Researcher: The target is a DNA-binding protein from Actinomycetes, possibly a single domain of it: MRTCVGCRKRELAAELIKMSARPDGDDGYVVVVDTAGNLPGRGAWLHPDQDCLATAIRRRAIARALRIAGSPDTTGVAEQLELLDGPSNRTGSNEHEHTVKSR

The starting antibody Fv is: VH: EVQLVESGAEVKKPGSSVKVSCKASGYTFTYHPIHWVRQAPGQGLEWMGGIALVFNTAYYAQKFQGRVTITADESTSTAYMELSSLRSEDTAVYYCARLPPSARGAFGVWGQGTTVTVSS VL: QSALTQPASVSGSLGQSVTISCTGTSSDIGGYDSVSWYQQHPGKAPNLMIYEDKRLSGVSNRFSGSKSGNTASLTISGLQAEDEADYYCSSLTDSKERVFGGGTKLTVL

Co-folded model of the target and the binder:
């Protein structure tokens, strides 16, 4: 069981994506999706939808969960989630109806 | 340095298929999606779709649903776009790209473009 | 048919300013504030200049972006000869498709 850093609900790890920090230059970090779970450092867990990502960013929960300073670059995660919630004949809901495929 | 390098130009007949490759270097291939955008001669840019590499899932613009297939090979850091049932109006330059919402770094990187000509 | 409407051409003299507009419906441009601007020189791939209201690293401060309602604007001040190019706006729609404007040819006189 893991807690989504966005909505704070506890879920099975299979329902969430793991994010990890990677260095980006001298003082910055980039956040990446860590599907293998083998990147070093702390992880942060998130529902794979834009609402949870936006909430986590607004609350500064990602940096806190990863134990890193500053405002890390989350754009790679946002890019992945935009496509996951991407164009289809489905309704425009950001709920978890897409099912976590990163597992 | 981040680079996207595409396969060479293609000349195709109507009704056939084309498969364009896009080799990525300078970053971890699965960390960022690859998008495909085309541009017909004298025309604007048109998004075709993309692949969420970490999820191994492809997504398509509605206009191209059923004709385009986007895939990737992680072992070679290469994405592919295949367009079937080619018509003369599919004559275009086909780009692979990383697109926003990246705020920093190498986002906005585009391949050099692959010219596909469809003529009988 | 582009989902985003841009003027087909604009022109300005060296040293002047020009503004390129990009207009769509609220579903095509209004929902996410995700407008980006690309510059394309002949025979080259597009080059991302602005995402939202932020210039990319290495982009001259002569380029600025803004948005009001369903209209985004790219302003280029202090026009230089190398600014002569095609310019495209792009947005993420409510249906999560990426759309581009029809493009604007900038001529520097």
């Amino acid at each position: 069981m893991r807690t989504c850093v966005g909505c704070r609900k506890r879920e099975l790890a299979a329902e969430l994506i793991k994010m990890s920090a990677r260095p980006d230059g001298d003082d910055g970090y980039v956040v990446v999706v860590d599907t293998a779970g083998n990147l070093p450092g702390r992880g942060a867990w998130l529902h794979p939808d834009q609402d949870c990502l936006a909430t986590a960013i607004r609350r500064r929960a990602i940096a806190r969960a990863l134990r890193i300073a500053g405002s890390p670059d989350t754009t790679g995660v946002a890019e992945q989630l935009e496509l996951l919630d991407g164009p289809s004949n489905r309704t425009g809901s950001n709920e978890h109806e897409h099912t976590v495929k990163s597992r | 340095e981040v680079q996207l390098v595409e396969s060479g130009a293609e000349v195709k007949k109507p009704g056939s298929s084309v498969k364009v490759s896009c080799k990525a270097s300078g970053y971890t291939f699965t960390y960022h999606p690859i998008h495909w955008v085309r541009q017909a001669p004298g025309q604007g840019l048109e998004w075709m779709g993309g692949i969420a590499l970490v999820f191994n899932t492809a997504y398509y613009a509605q206009k191209f649903q059923g004709r385009v297939t986007i895939t990737a090979d992680e072992s070679t850091s290469t994405a592919y776009m295949e367009l079937s049932s080619l018509r003369s109006e599919d004559t275009a330059v086909y780009y692979c790209a990383r697109l926003p919402p990246s705020a920093r770094g190498a986002f906005g990187v585009w391949g050099q473009g692959t010219t596909v000509t469809v003529s009988s | 048919q582009s989902a985003l409407t841009q003027p087909a051409s604009v022109s300005g003299s060296l040293g002047q300013s020009v503004t390129i507009s990009c207009t769509g419906t609220s579903s095509d441009i209004g929902g996410y504030d995700s407008v980006s601007w690309y510059q394309q020189h002949p025979g080259k791939a597009p080059n991302l200049m602005i995402y939202e209201d932020k210039r990319l690293s290495g982009v001259s401060n002569r380029f600025s972006g803004s948005k009001s309602g369903n209209t985004a604007s790219l302003t280029i001040s202090g026009l230089q000869a190398e600014d002569e190019a095609d310019y495209y706006c792009s947005s993420l729609t409510d249906s999560k498709e990426r759309v581009f404007g029809g493009g604007t040819k900038l001529t520097v006189l």

Where do they meet?

Modeller: Mainly along a target helix carrying E79, Q80, E82, L83 and L84, beside strands carrying I17, V32 and V33. Numbering is sequential along each chain; binder residues are marked VH or VL, and unmarked residues belong to the target. All structures and outcomes here are computed predictions, with no binding measurements behind them.

Researcher: What does VH T30I do in CDR-H1?

Modeller: It is predicted to weaken binding. VH T30 makes a backbone hydrogen bond with target Q80, whereas the isoleucine variant cannot be placed reliably. A backbone bond alone does not explain the preference for threonine.

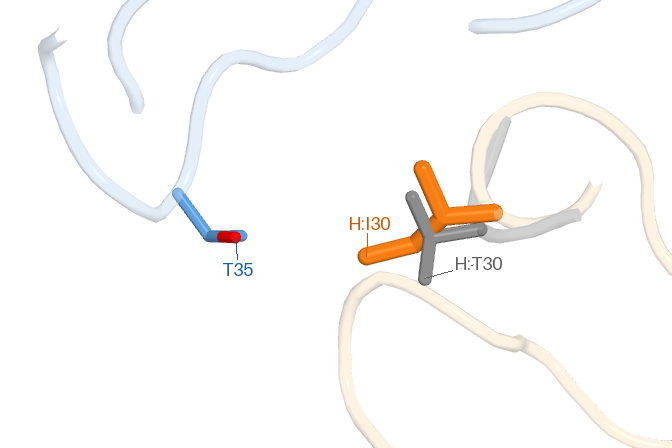
VH T30I is shown near target T35, with the old side chain gray, the new one orange and target residues blue. The close-ups each come from a single predicted structure, whose polar contacts are dashed; the discussion ignores those that don't recur across predictions.

Researcher: And VH V54L, in CDR-H2?

Modeller: Predicted affinity is lower. The valine fits against target V33, T35 and Q80, and leucine gives no dependable pose. Both are hydrophobic, so leucine's extra length or different branching may be the difficulty.

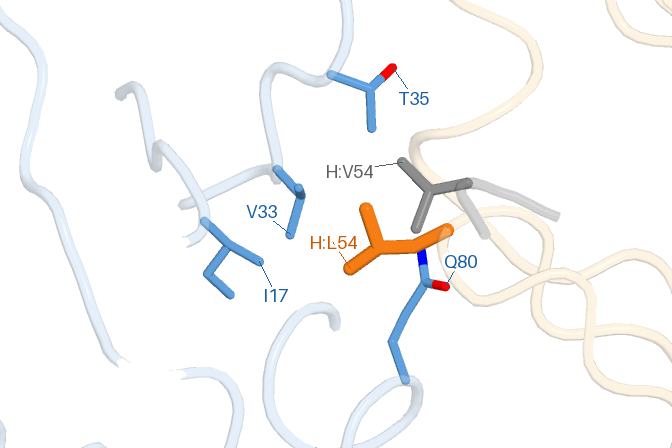
VH V54L is shown with target I17, V33, T35 and Q80.

Researcher: How does VH S102N fare in CDR-H3?

Modeller: It is favored by the calculation and becomes the running best. Serine grazes target T75 and E79, while asparagine brushes Q50 and E82. Elsewhere, VL K96 gains a salt bridge with target D85. Such light local contacts explain little, so the benefit may be indirect.

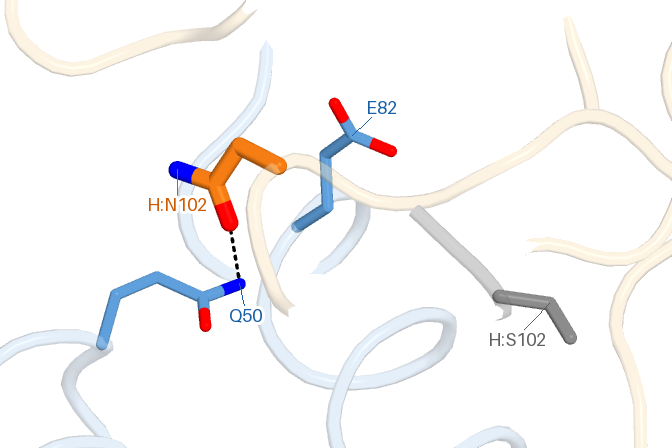
VH S102N is shown with target Q50 and E82, the old binder overlaid on the new pose.

Researcher: With that carried forward, what about VL D94N in CDR-L3?

Modeller: Predicted affinity is essentially unchanged, so the running best stays. Neither residue keeps a steady hold on the target, which may be why removing the charge matters little, although the bridge from VL K96 to target D85 disappears.

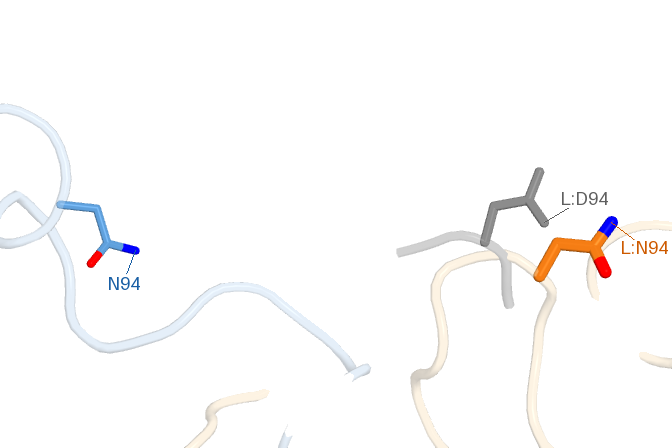
VL D94N is shown with the target's own N94.

Researcher: What comes of VH P33R + VL L92H?

Modeller: A large predicted loss. In the starting interface, VH P33 rests against target E79, Q80 and L83, and VL L92 against E82. The variant has no trustworthy pose. Arginine may be too long for the proline's place against the helix, despite the nearby acid, but this trial cannot separate the replacements.

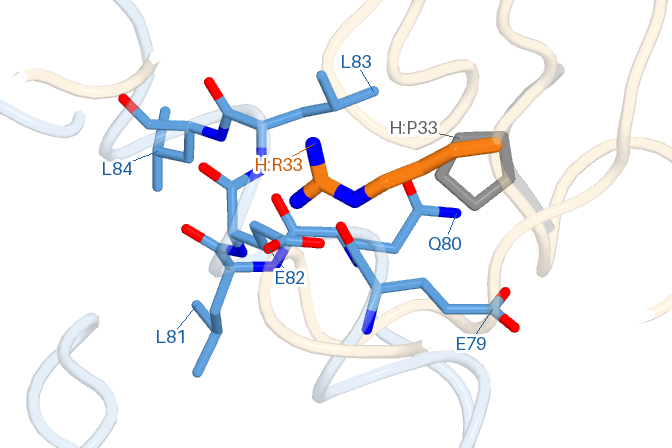
VH P33R is overlaid on the earlier pose, beside target E79 through L84.

Researcher: And VH R98V, at the base of CDR-H3?

Modeller: The calculation disfavors it. This arginine has no lasting target contact, and the valine variant's placement is uncertain, so contacts offer no explanation. An arginine here often supports the loop's shape, a role valine might not fill.

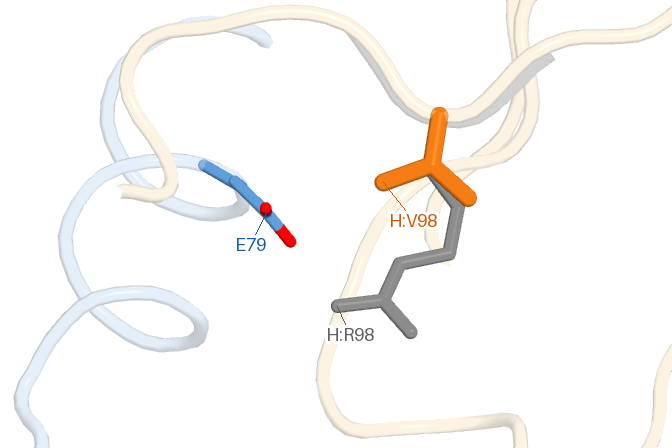
VH R98V is overlaid on the earlier pose, with target E79.

Researcher: What happens with VH H35D?

Modeller: It is expected to reduce affinity sharply. The histidine lies against target L83; with aspartate, no reliable arrangement emerges. A negative charge probably sits poorly beside that hydrophobic leucine and near the acidic E79.

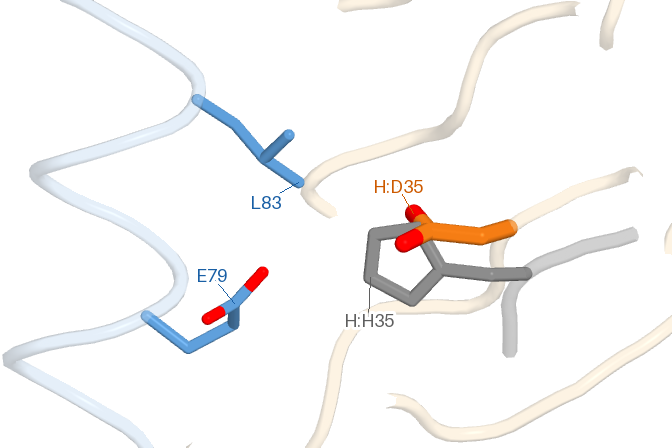
VH H35D is shown with target E79 and L83.

Researcher: How about VH Y31I + VH P33Q?

Modeller: Predicted affinity is far lower. VH Y31 contacts target V32 and makes a backbone hydrogen bond with Q80, while VH P33 sits on the helix. The variant cannot be positioned with confidence. Losing the aromatic ring, the rigid proline or both could be responsible.

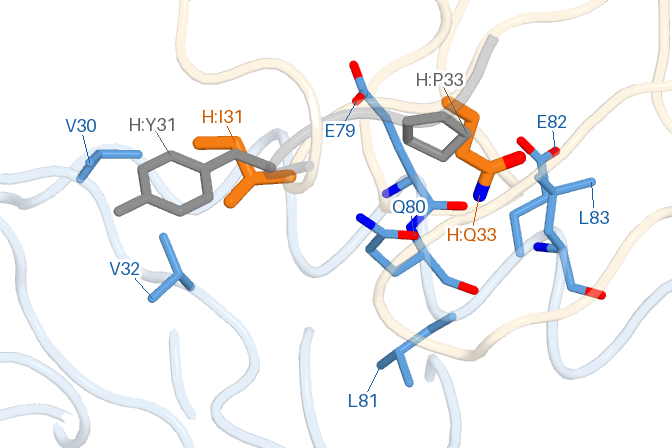
VH Y31I + VH P33Q is overlaid on the earlier pose, with target V30, V32 and E79 through L83.

Researcher: What does VH H32Y + VH P33F give?

Modeller: A predicted loss. VH H32 starts out hydrogen-bonded to target E79, beside the proline's contacts, and where the new rings would sit is unclear. Phenylalanine may crowd the helix, though neither replacement is isolated here.

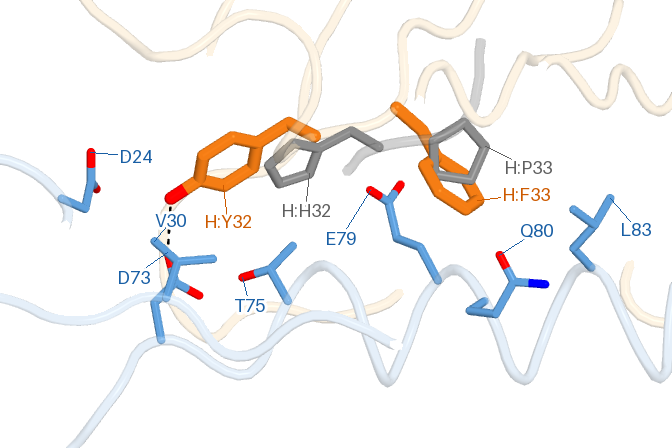
VH H32Y + VH P33F is shown with target residues including D73, E79, Q80 and L83.

Researcher: And VH H32Y + VH G105Y?

Modeller: This pair is predicted to strengthen binding greatly and becomes the running best. VH Y32 exchanges the histidine's bond to target E79 for a hydrogen bond to D73 and contact with G76. In CDR-H3, the backbone bond at VH 105 moves from target T75 to E79.

The pose shifts too. Target Q80 gains contact with VH A52 and backbone hydrogen bonds with VH L53 and VH V54, while VH Y59 leaves L84 and VH P101 leaves A78 and E79. Better seating around Q80 may explain the gain, but the credit belongs to the pair. Since VH Y32 is tolerated here, VH P33F looks the likelier culprit in the previous trial.

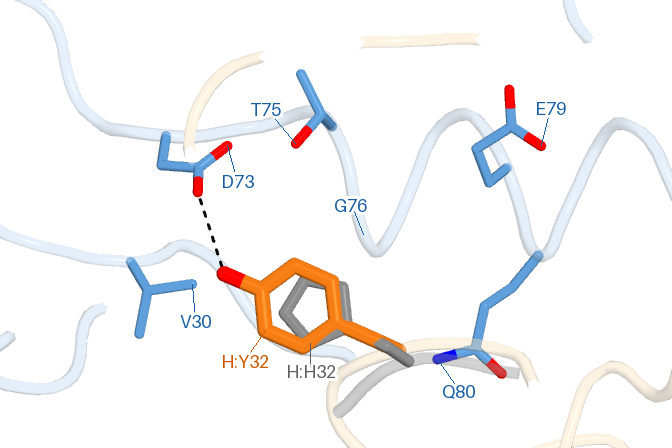
VH H32Y is shown with target V30, D73, T75, G76, E79 and Q80.

Researcher: From that design, what does VH Y31V + VH G50L do?

Modeller: It is disfavored by the calculation. VH Y31 now lies against target R22, V30 and V32; valine keeps the hydrophobic contacts and the backbone bond to Q80 but loses R22. VH L50 presses on target L83, which glycine only skims, yet the pose shifts and VH P33, VH H35 and VH A52 all lose L83. New contacts, including VH H35 bonding to E79, apparently do not compensate.

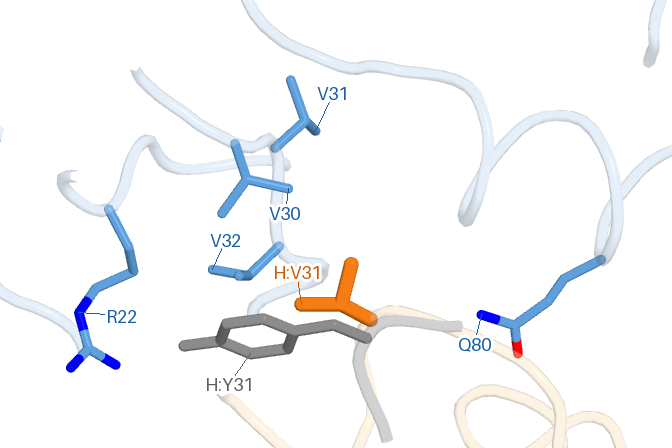
VH Y31V is shown with target R22, V30, V31, V32 and Q80.

Researcher: What about VH Y31L alone?

Modeller: Predicted affinity falls steeply. Leucine also retains target V30, V32 and the backbone bond to Q80 while losing R22. VH T28 picks up a hydrogen bond to R22 and VH H35 one to E79, but VH Y105 loses its backbone bond to E79. Hydrophobicity alone seems insufficient: the tyrosine's flat ring may suit the target arginine better.

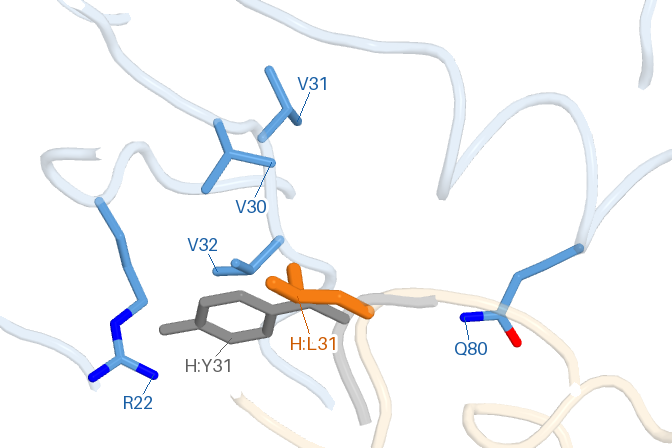
VH Y31L is shown with target R22, V30, V31, V32 and Q80.

Researcher: How does VH T57S + VL K96H compare?

Modeller: The calculation shows no clear preference, and the running best stays. VH T57 contacts target L84 and R90, whereas serine only grazes L84. VL K96, now salt-bridged to target E82, gives way to a histidine that still lies against E82 and hydrogen-bonds to it. The pose shifts, and VH Y59 and VH Y60 lose target S88. These contacts appear adaptable, unless opposing effects cancel.

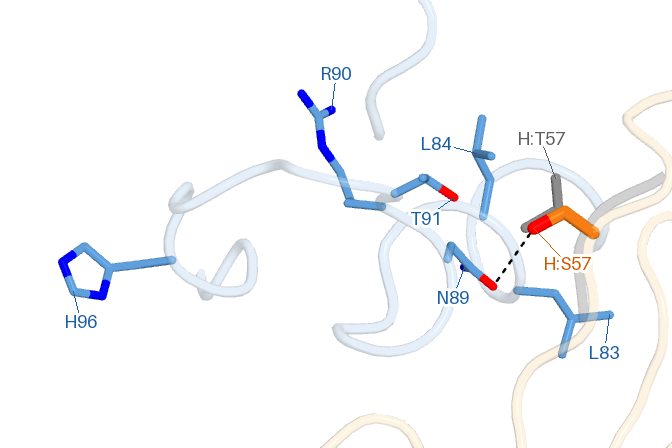
VH T57S is shown with target L83, L84, N89, R90, T91 and H96.

Researcher: And VH L53T, in CDR-H2?

Modeller: It is expected to enhance affinity and becomes the running best. Threonine preserves the backbone bond to target Q80 and adds a side-chain hydrogen bond to it, which leucine cannot make. VH Y31 loses its backbone bond to Q80, but pairing a hydroxyl with that glutamine plausibly outweighs the cost.

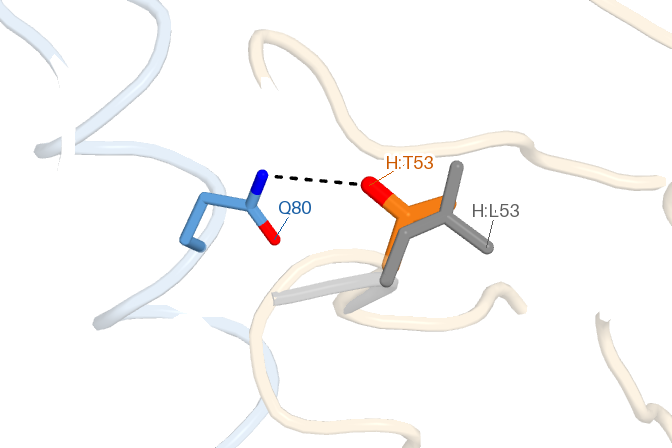
VH L53T is shown with target Q80.

Researcher: On that background, what does VH Y31R + VL L92V do?

Modeller: The pair is predicted to weaken binding. VH Y31 contacts target R22 and V32, while arginine contacts V30 and V32, perhaps avoiding R22's like charge. VL V92 loses the leucine's faint touch on E82. VH H35 gains a hydrogen bond to E79 and VH Y105 engages E82, but VH F55 loses V33. Neither replacement can be blamed alone.

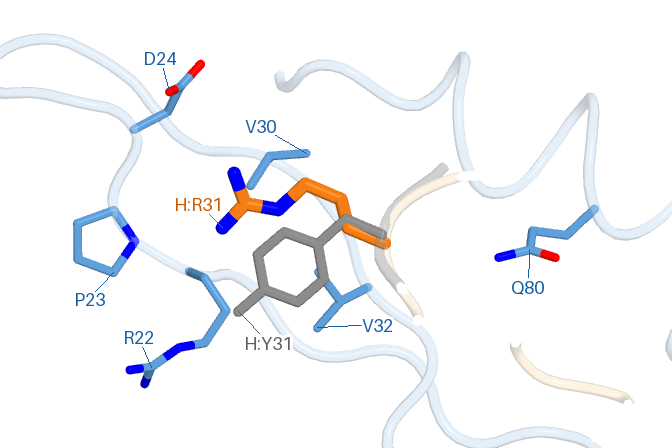
VH Y31R is shown with target R22, P23, D24, V30, V32 and Q80.

Researcher: Which design is best overall?

Modeller: The one carrying VH H32Y + VH L53T + VH S102N + VH G105Y, with a confidently modelled interface and far higher predicted affinity than the start: VH: EVQLVESGAEVKKPGSSVKVSCKASGYTFTYYPIHWVRQAPGQGLEWMGGIATVFNTAYYAQKFQGRVTITADESTSTAYMELSSLRSEDTAVYYCARLPPNARYAFGVWGQGTTVTVSS VL: QSALTQPASVSGSLGQSVTISCTGTSSDIGGYDSVSWYQQHPGKAPNLMIYEDKRLSGVSNRFSGSKSGNTASLTISGLQAEDEADYYCSSLTDSKERVFGGGTKLTVL

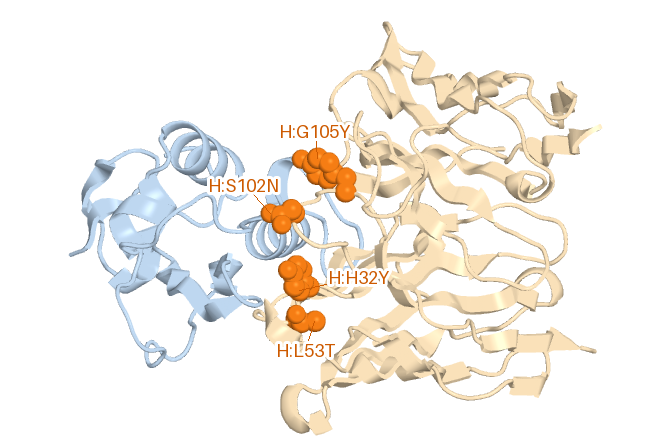
The final complex is shown with the target pale blue, the binder pale orange and side chains that differ from the start as orange spheres.

Researcher: So what does this target want from a binder?

Modeller: The predictions favor a close fit around target Q80, with backbone hydrogen bonds from VH T30, VH T53 and VH V54, and a small hydroxyl side chain at VH 53. Beside it, VH V54 and VH F55 cover a hydrophobic patch including I17, V33 and L84, while VH P33 and VH H35 meet L83.

They also favor tyrosine at VH 31 against R22 and V32, asparagine at VH 102, which ends up against D73, and the paired tyrosines at VH 32 and VH 105 along the helix. Positive side chains complement the helix's acids in the model: VL R98 pairs with E79, and VH R104 and VL K96 with E82.

The calculations argue against aspartate at VH 35, isoleucine at VH 30, leucine at VH 31 or VH 54, and valine at VH 98, even though that position makes no steady contact. Every variant with a larger residue in place of VH P33 is also disfavored, though always alongside another replacement, so keeping that compact proline is the cautious choice.